# Antibody Fv mutations at the interface with a bacterial DNA ligase protein

The target was a bacterial NAD-dependent DNA ligase adenylation domain-containing protein.

Target sequence: MTLDSFFVETVDQDLKERIKRLRSIMLINSCIYYEMNENVITDHAWQAFADELADIQNKHPDHVKINWFDQYFEGWDGTSGYNLPLRDPWVYGKAEQILRYHKKEMQNAV

Starting Fv, with heavy (HC) and light (LC) chains each numbered sequentially: VH: EVQLVQSGAEVKKPGASVKVSCKASGYTSTDRYAYWVRQAPGQGLEWIGEIATDSGETNFNEKFKSRATLTVDTSTSTAYLELSSLRSEDTAVYYCARGLGYAYWGQGTLVTVSS VL: DIQMTQSPSSLSASVGDRVTITCKASQNIYFLVAWFQQKPGKAPKGLIYSASTLESGVPSRFSGSGSGTDFTLTISSLQPEDFATYYCQQNYDIPFTFGQGTKVEIK

In silico complex, binder last:
């Protein structure tokens, strides 16, 4: 599973599903950066995803209780991923899978 | 709601510098950067650079990096673009923009460079 | 630099038509695309960011889709006020480049 296919496979029309996807992007890529000392996306892309998540959650407070890392994103302003739960088994497992696939893709690029 | 008001049109000779101001009124919680974009007559949009409104950290299109200076005066909520060593191909409308997805744009500042 | 190629360069359409404009990135930019509308003599206006998220106040007839390298702006039922030039922009890496524009003319 690539980072691309995980996050961009469908247009997300449900705000709760989009929030879940953005939270997952933040968790996974922060884990890759802080726990694995690697990068899959640019710092500019990370910040763009973070800014969208913060905007949607601020504008739609009735859509933020989704039972998906809710407490860690309560009032989150999109400035840092350091204090997110990067060692959660799901987060770490997905980060590892995505990083492994990313490195395989870099080896096959012409 | 954010409103952006830019300084007036400028006529410059080659080799001169120009400084364009962009005063913001209003505020949004996701307003991290002031952006600068230009448009030559009859042409498309060209990204110049950005400045973080809190720290003053800048990022530039490499094309402009040696000639462009971005600053922010937080006391007046005003961003500035200074472009030096002007050439005729720098003739353009210079826009500032702010907000997520470049939501808010200034009215533009025409800079004409002619000998 | 990431290149953004818009298609078509121009089009003519009637009021009520469905209009589709495409933008192709020279590399994967995930869904980090914005779309802008610009009328003659005016500043651009933001329509969409992150491929599909409408800016406040933008009519629901505008929609965006796509991921990776291929992106689409759709106007579901063209209105007279939609006569303009449309630009895409990638927000993945600096310089945050724009497409060359698509001029939409009303027949």
């Amino acid at each position: 599973m690539t980072l691309d296919s995980f996050f961009v496979e469908t247009v997300d029309q449900d705000l709760k599903e989009r929030i879940k996807r953005l939270r997952s992007i933040m968790l996974i890529n922060s884990c890759i950066y802080y726990e694995m000392n690697e990068n899959v996306i640019t710092d500019h892309a990370w910040q763009a995803f973070a800014d969208e998540l913060a905007d949607i959650q601020n504008k739609h407070p009735d859509h933020v209780k989704i039972n998906w890392f809710d407490q860690y994103f309560e009032g989150w302003d999109g400035t840092s991923g350091y204090n997110l739960p990067l060692r959660d088994p799901w987060v770490y497992g997905k980060a590892e899978q995505i990083l492994r696939y990313h490195k395989k893709e870099m080896q096959n690029a012409v | 709601e954010v409103q952006l008001v830019q300084s007036g049109a400028e006529v410059k000779k080659p080799g001169a510098s120009v400084k364009v101001s962009c005063k913001a009124s209003g505020y949004t919680s996701t307003d991290r950067y002031a952006y600068w974009v230009r448009q030559a007559p009859g042409q498309g949009l060209e990204w110049i650079g950005e400045i973080a409104t809190d720290s003053g950290e800048t990022n530039f299109n490499e094309k402009f990096k040696s000639r462009a200076t971005l600053t922010v005066d937080t006391s007046t909520s005003t961003a500035y673009l200074e472009l030096s060593s002007l050439r005729s191909e720098d003739t353009a409308v210079y826009y500032c923009a702010r907000g997520l997805g470049y939501a808010y744009w200034g009215q533009g500042t025409l800079v004409t460079v002619s000998s | 630099d990431i290149q953004m190629t818009q298609s078509p360069s121009s089009l003519s359409a009637s009021v009520g038509d469905r209009v589709t404009i495409t933008c192709k990135a020279s590399q994967n930019i995930y869904f980090l695309v914005a779309w802008f509308q610009q009328k003659p003599g005016k500043a651009p206006k933001g329509l969409i960011y992150s491929a599909s998220t409408l800016e406040s106040g933008v009519p629901s007839r505008f929609s965006g889709s796509g991921s990776g390298t291929d992106f689409t702006l759709t106007i579901s039922s063209l209105q007279p006020e939609d006569f303009a030039t449309y630009y895409c922009q990638q927000n993945y890496d600096i310089p945050f480049t724009f497409g060359q524009g698509t001029k939409v003319e009303i027949k």

All structures and outcomes were computed, not measured in an assay.

## The LC loops and flanking HC contacts

Design 1 changed S to N at HC position 29, S to T at LC position 50 and N to K at LC position 91. HC S29 had grazed target N58, LC S50 had hydrogen-bonded to target R18 and E52, and LC N91 had lain near target H44 and A48. Predicted affinity was sharply reduced. No reliable pose emerged to show which mutation mattered.

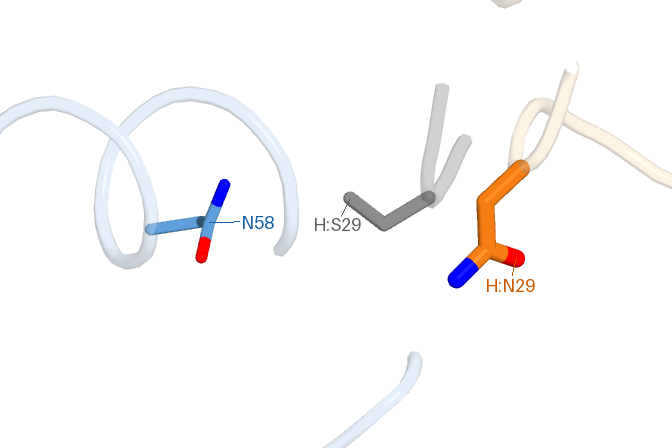
HC S to N at position 29, overlaid on the earlier pose near target N58, with the old side chain gray, the new one orange and target residues blue. These views use one predicted model apiece and draw its polar contacts as dashes; the text goes by what most predictions agree on, which may be fewer bonds.

Design 2 changed R to H at HC position 32, F to T at LC position 31 and Y to L at LC position 92. HC R32 had formed a salt bridge with target D51, LC F31 had contacted target I25 and F49, and LC Y92 had covered target T42 and A45. Modelled recognition was far poorer than in the incumbent, still the starting design. The pose was uncertain, but mostly uncharged histidine may have replaced the salt bridge poorly.

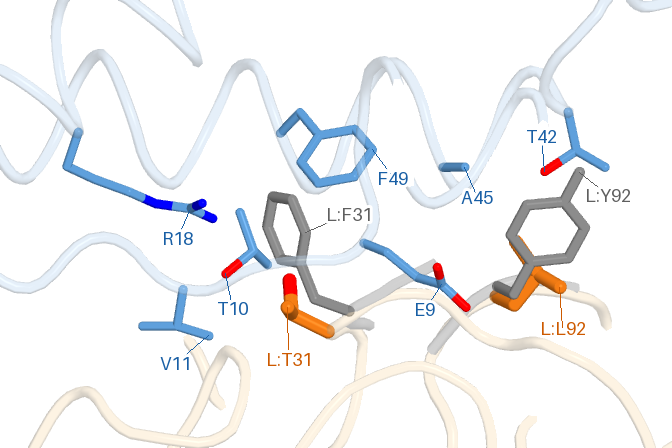
LC F to T at position 31 and Y to L at position 92, with target T42, A45 and F49.

Design 3 changed Y to E at LC position 30, which had contacted target L3, D4, I41 and F49, and S to D at LC position 50, the partner of target R18 and E52. Carrying both, the binder was expected to attach much less firmly. No dependable pose resulted. Two new carboxylates near target D4 and E52 may have been costly in this background.

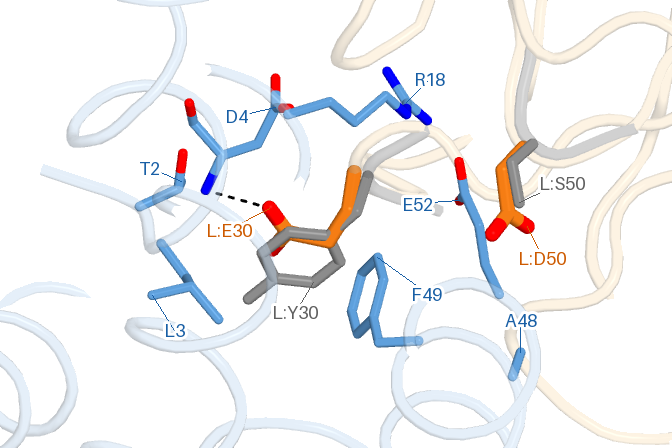
LC Y to E at position 30 and S to D at position 50, with target L3, D4, R18 and E52.

Design 4 changed L to I at HC position 100, F to S at LC position 31 and T to I at LC position 53. HC L100 had rested on target D51 and D55, LC F31 on target I25 and F49, and LC T53 had hydrogen-bonded to target E52. Introducing these gave tighter predicted binding, and all three were carried forward. HC I100 kept the same partners, LC S31 only brushed target F49, and LC I53 lay against target R18, E52 and I56. LC Y92 also reached target I41. Broader packing may have offset the lost aromatic ring, although no mutation was isolated.

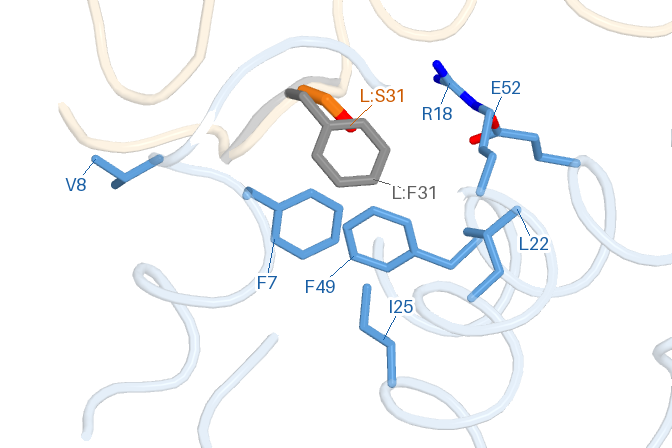
LC F to S at position 31, with target F7, L22, I25 and F49.

## Contacts along the target helices

Design 5 changed N to D at HC position 59, Y to W at LC framework position 49 and Y to D at LC position 92. HC N59 had touched target H44, LC Y49 had contacted target E52 and D55, and LC Y92 had spanned target I41, T42 and A45. The computed outcome was a steep decline in binding, with no trustworthy pose. Aspartate at LC position 92 plausibly suited that largely nonpolar patch poorly.

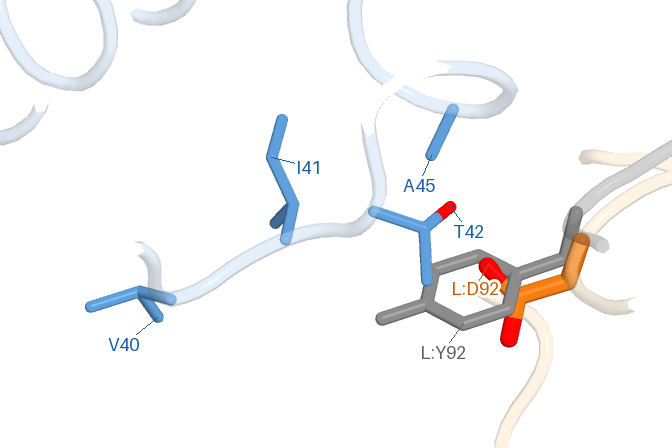
LC Y to D at position 92, with target V40, I41, T42 and A45.

Design 6 changed A to V at HC position 52, which had no stable target contact, and S to D at LC position 50, which had hydrogen-bonded to target R18 and E52. The prediction marked it as probably a better binder, and it became the incumbent. LC D50 formed a salt bridge with target R21, and LC S31 hydrogen-bonded to the same arginine. LC Y92 gained a backbone hydrogen bond with target A45, while HC R32 lost one with target D77. The R21 contacts may have outweighed repulsion between LC D50 and target E52, though HC V52 could have contributed indirectly. Because LC D50 had also appeared in design 3, its value seemed to depend on the accompanying residues.

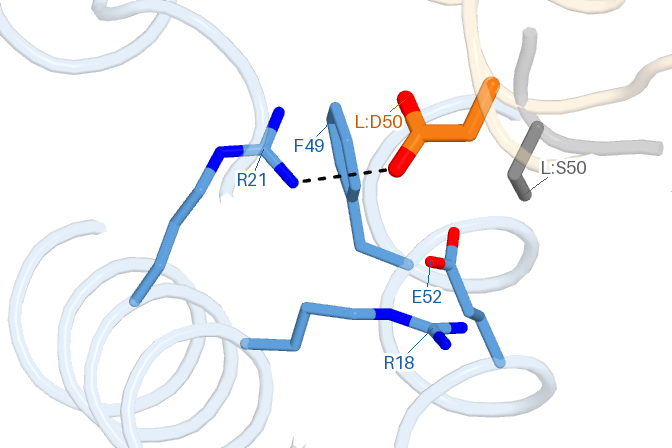
LC S to D at position 50, with target R18, R21, F49 and E52.

Design 7 changed T to S at HC position 30, Y to P at HC position 33 and I to T at LC position 94. HC T30 had hydrogen-bonded to target D55 and touched N58, HC Y33 had skimmed target Q47 and D51, and LC I94 had leaned on target H44. Predicted affinity fell greatly. LC T94 still reached H44, but neither new HC residue held a lasting contact. Proline may have distorted CDR-H1.

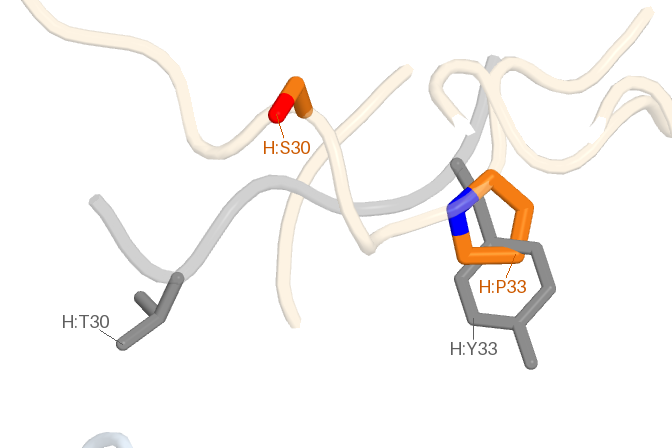
HC T to S at position 30 and Y to P at position 33, with the old binder overlaid on the new pose and no target residue near enough to draw.

Design 8 changed only I to V at LC position 94, the CDR-L3 contact with target H44. Modelled recognition was much poorer than in the incumbent, and the binder could not be placed reliably. Valine is just one carbon smaller, suggesting that this site needed the full reach of isoleucine.

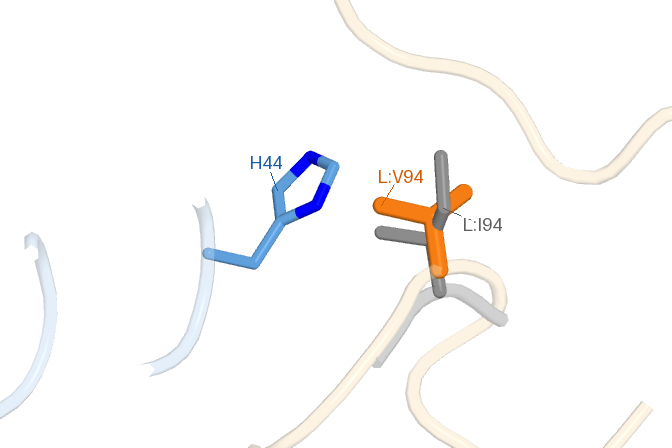
LC I to V at position 94, with target H44.

Design 9 changed only Y to L at LC position 49, whose ring had lain against target E52. With this mutation, the binder was expected to attach far less firmly. The pose was unresolved, but branched leucine probably could not reproduce the flat contact with the glutamate side chain.

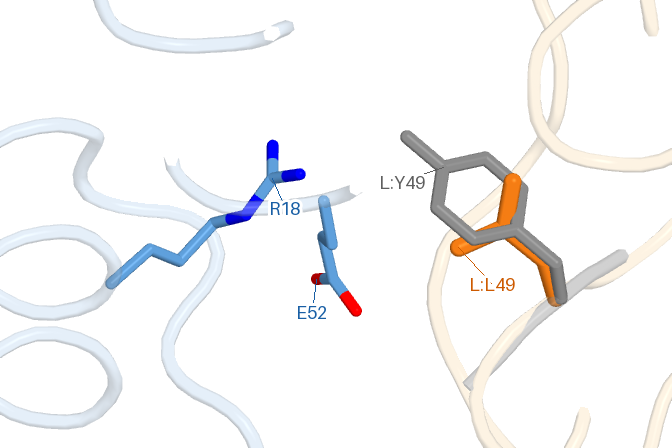
LC Y to L at position 49, overlaid on the earlier pose near target R18 and E52.

## The target's arginine pair and I41 loop

Design 10 changed N to Q at HC position 59, I to D at LC position 53 and Y to Q at LC position 92. HC N59 had grazed target H44, LC I53 had rested on target R18, and LC Y92 had covered target I41, T42 and A45. Introducing them gave much looser predicted binding and no credible pose. Both LC mutations replaced packing surface with polar groups, a possible cause.

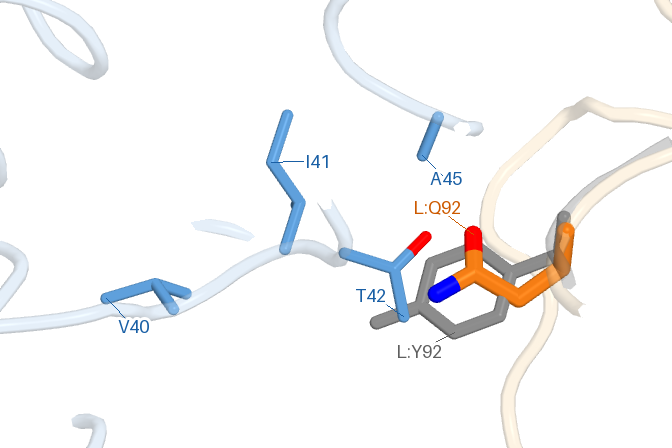
LC Y to Q at position 92, overlaid on the earlier pose near target I41, T42 and A45.

Design 11 made three LC mutations: Y to L at position 30, S to Y at position 31 and I to S at position 53. Y30 had contacted target L3, F7 and I41, S31 had hydrogen-bonded to target R21, and I53 had touched target R18. The computed result was a large decline, leaving the pose undetermined. Tyrosine may have crowded R21 in this background, while serine offered R18 little packing surface.

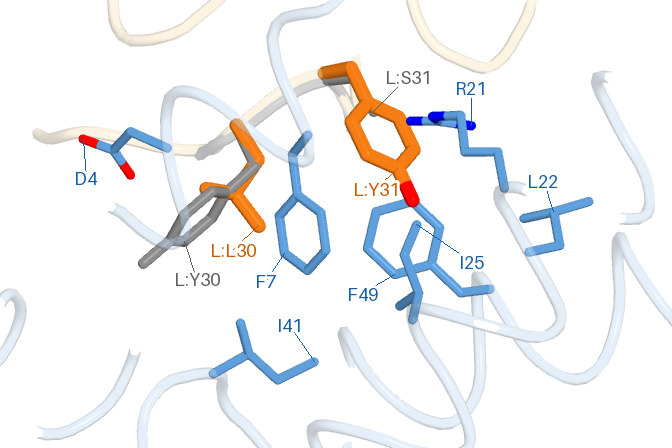
LC Y to L at position 30 and S to Y at position 31, overlaid on the earlier pose near target F7, R21, I41 and F49.

Design 12 changed I to P at HC position 100, which had lain against target D51 and D55, and D to S at LC position 50, the salt-bridge partner of target R21. It was predicted to be a far worse binder. HC P100 only skimmed D55. LC S50 regained its hydrogen bonds to target R18 and E52, but both the salt bridge and the LC S31 bond to R21 disappeared. Either these losses or the reduced CDR-H3 packing could have been responsible.

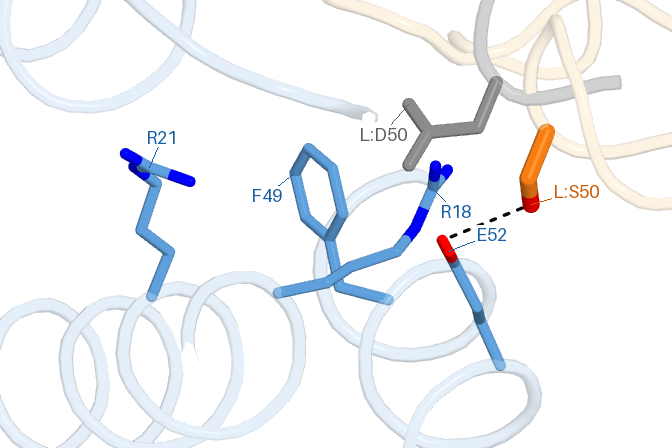
LC D to S at position 50, with target R18, R21, F49 and E52.

## The aromatic contacts and CDR1 loops

Design 13 changed Y to T at LC position 49, beside target E52, and F to Y at LC position 96, against target H44. Predicted affinity was greatly reduced, and no clear pose emerged. As in design 9, losing the ring at position 49 may have sufficed, so the added hydroxyl at position 96 could not be judged.

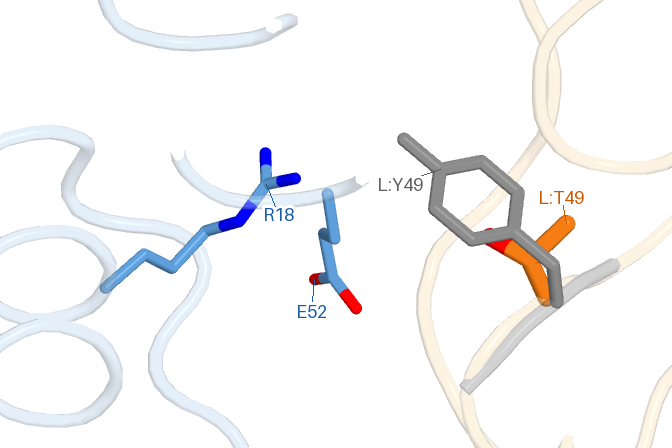
LC Y to T at position 49, overlaid on the earlier pose near target R18 and E52.

Design 14 changed T to Q at HC position 30, Y to K at HC position 33 and Y to L at LC position 92. These residues had contacted target D55 and N58, Q47 and D51 (lightly), and I41, T42 and A45, respectively. Modelled recognition fell far below that of the incumbent, without a reliable pose. Every replacement of LC Y92 had accompanied a large loss, suggesting a role for its ring, but none had been made alone.

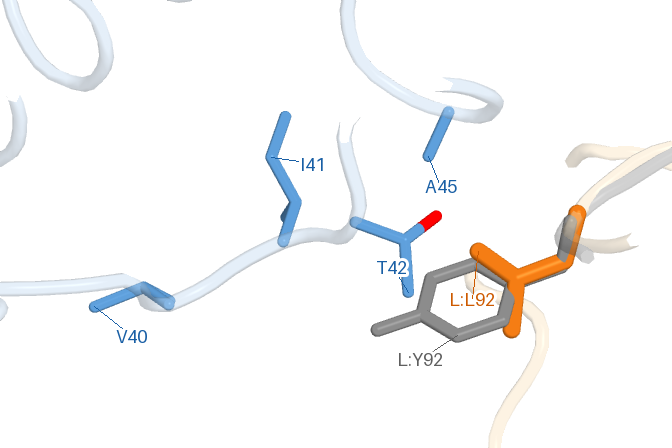
LC Y to L at position 92, with target V40, I41, T42 and A45.

Design 15 changed only Y to E at LC position 30, which had contacted target L3, F7 and I41. Carrying it, the binder was expected to attach more firmly, and the mutation was retained. LC E30 kept only the I41 contact, so the contacts did not explain the gain. The incumbent now held both mutations of design 3, suggesting that their effect depended on the other changes made since.

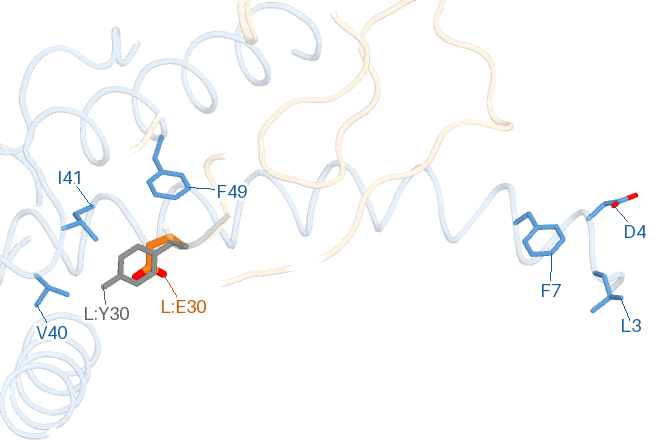
LC Y to E at position 30, with target L3, D4, F7 and I41.

Design 16 changed T to R at HC position 30, S to L at LC position 31 and L to V at LC position 32. HC T30 and LC S31 had hydrogen-bonded to target D55 and R21, respectively, and LC L32 had nestled against target A45, A48 and F49. Introducing these gave far looser predicted binding and an uncertain pose. Leucine lacked the hydroxyl that had engaged R21, and valine may have underfilled the nonpolar patch.

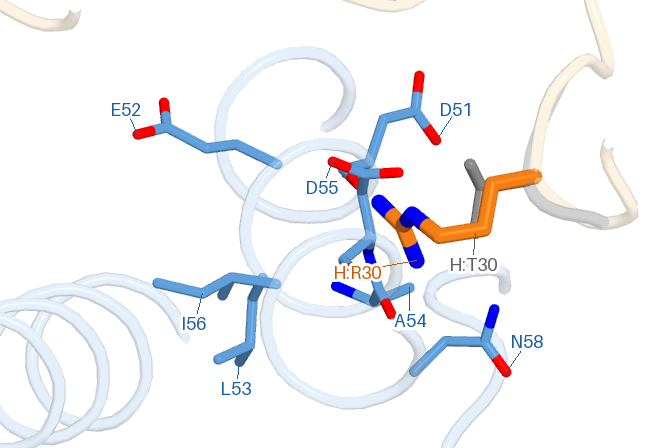
HC T to R at position 30, overlaid on the earlier pose near target D51, D55 and N58.

## The interface as a whole

Design 15 was the best overall, with far better predicted binding than the start and a confidently modelled interface. It carried HC V52 and I100 and LC E30, S31, D50 and I53.

Final sequence: VH: EVQLVQSGAEVKKPGASVKVSCKASGYTSTDRYAYWVRQAPGQGLEWIGEIVTDSGETNFNEKFKSRATLTVDTSTSTAYLELSSLRSEDTAVYYCARGIGYAYWGQGTLVTVSS VL: DIQMTQSPSSLSASVGDRVTITCKASQNIESLVAWFQQKPGKAPKGLIYDASILESGVPSRFSGSGSGTDFTLTISSLQPEDFATYYCQQNYDIPFTFGQGTKVEIK

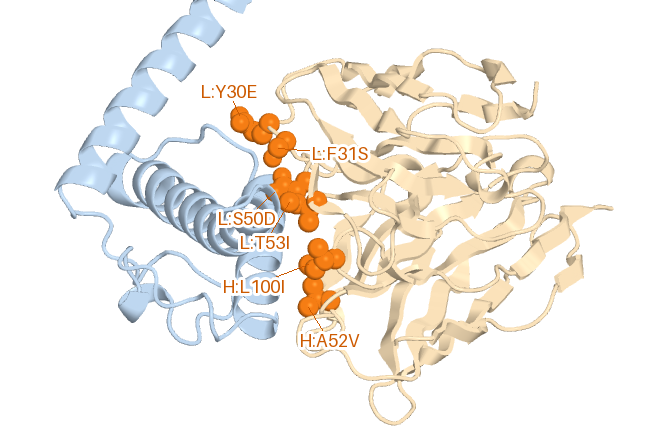
The final complex, with the target pale blue, the binder pale orange and side chains that differ from the start as orange spheres.

The predictions favored an acid at LC position 50 and a small hydroxyl at LC position 31 to engage target R21, with nonpolar LC I53 against target R18. Along the target's acidic helix face, they favored HC R32 and Y33 bonded to D51, HC I100 against D51 and D55, hydroxyls at HC positions 30 and 29 for D55 and N58, and the LC Y49 ring against E52. Hydrophobic or aromatic side chains carried the remainder: LC L32 on target A45, A48 and F49, LC Y92 on target I41, T42 and A45, and LC I94 and F96 on target H44. Beside target I41, LC position 30 did better with glutamate than tyrosine in the improved background.

The clearest changes to avoid were shortening LC I94 and replacing the LC Y49 ring with leucine, each disfavored on its own. Replacing LC Y92 or HC T30, or placing proline at HC position 33 or 100, was disfavored only in combinations. Acids at LC positions 30 and 50 were favored together only alongside the other retained mutations.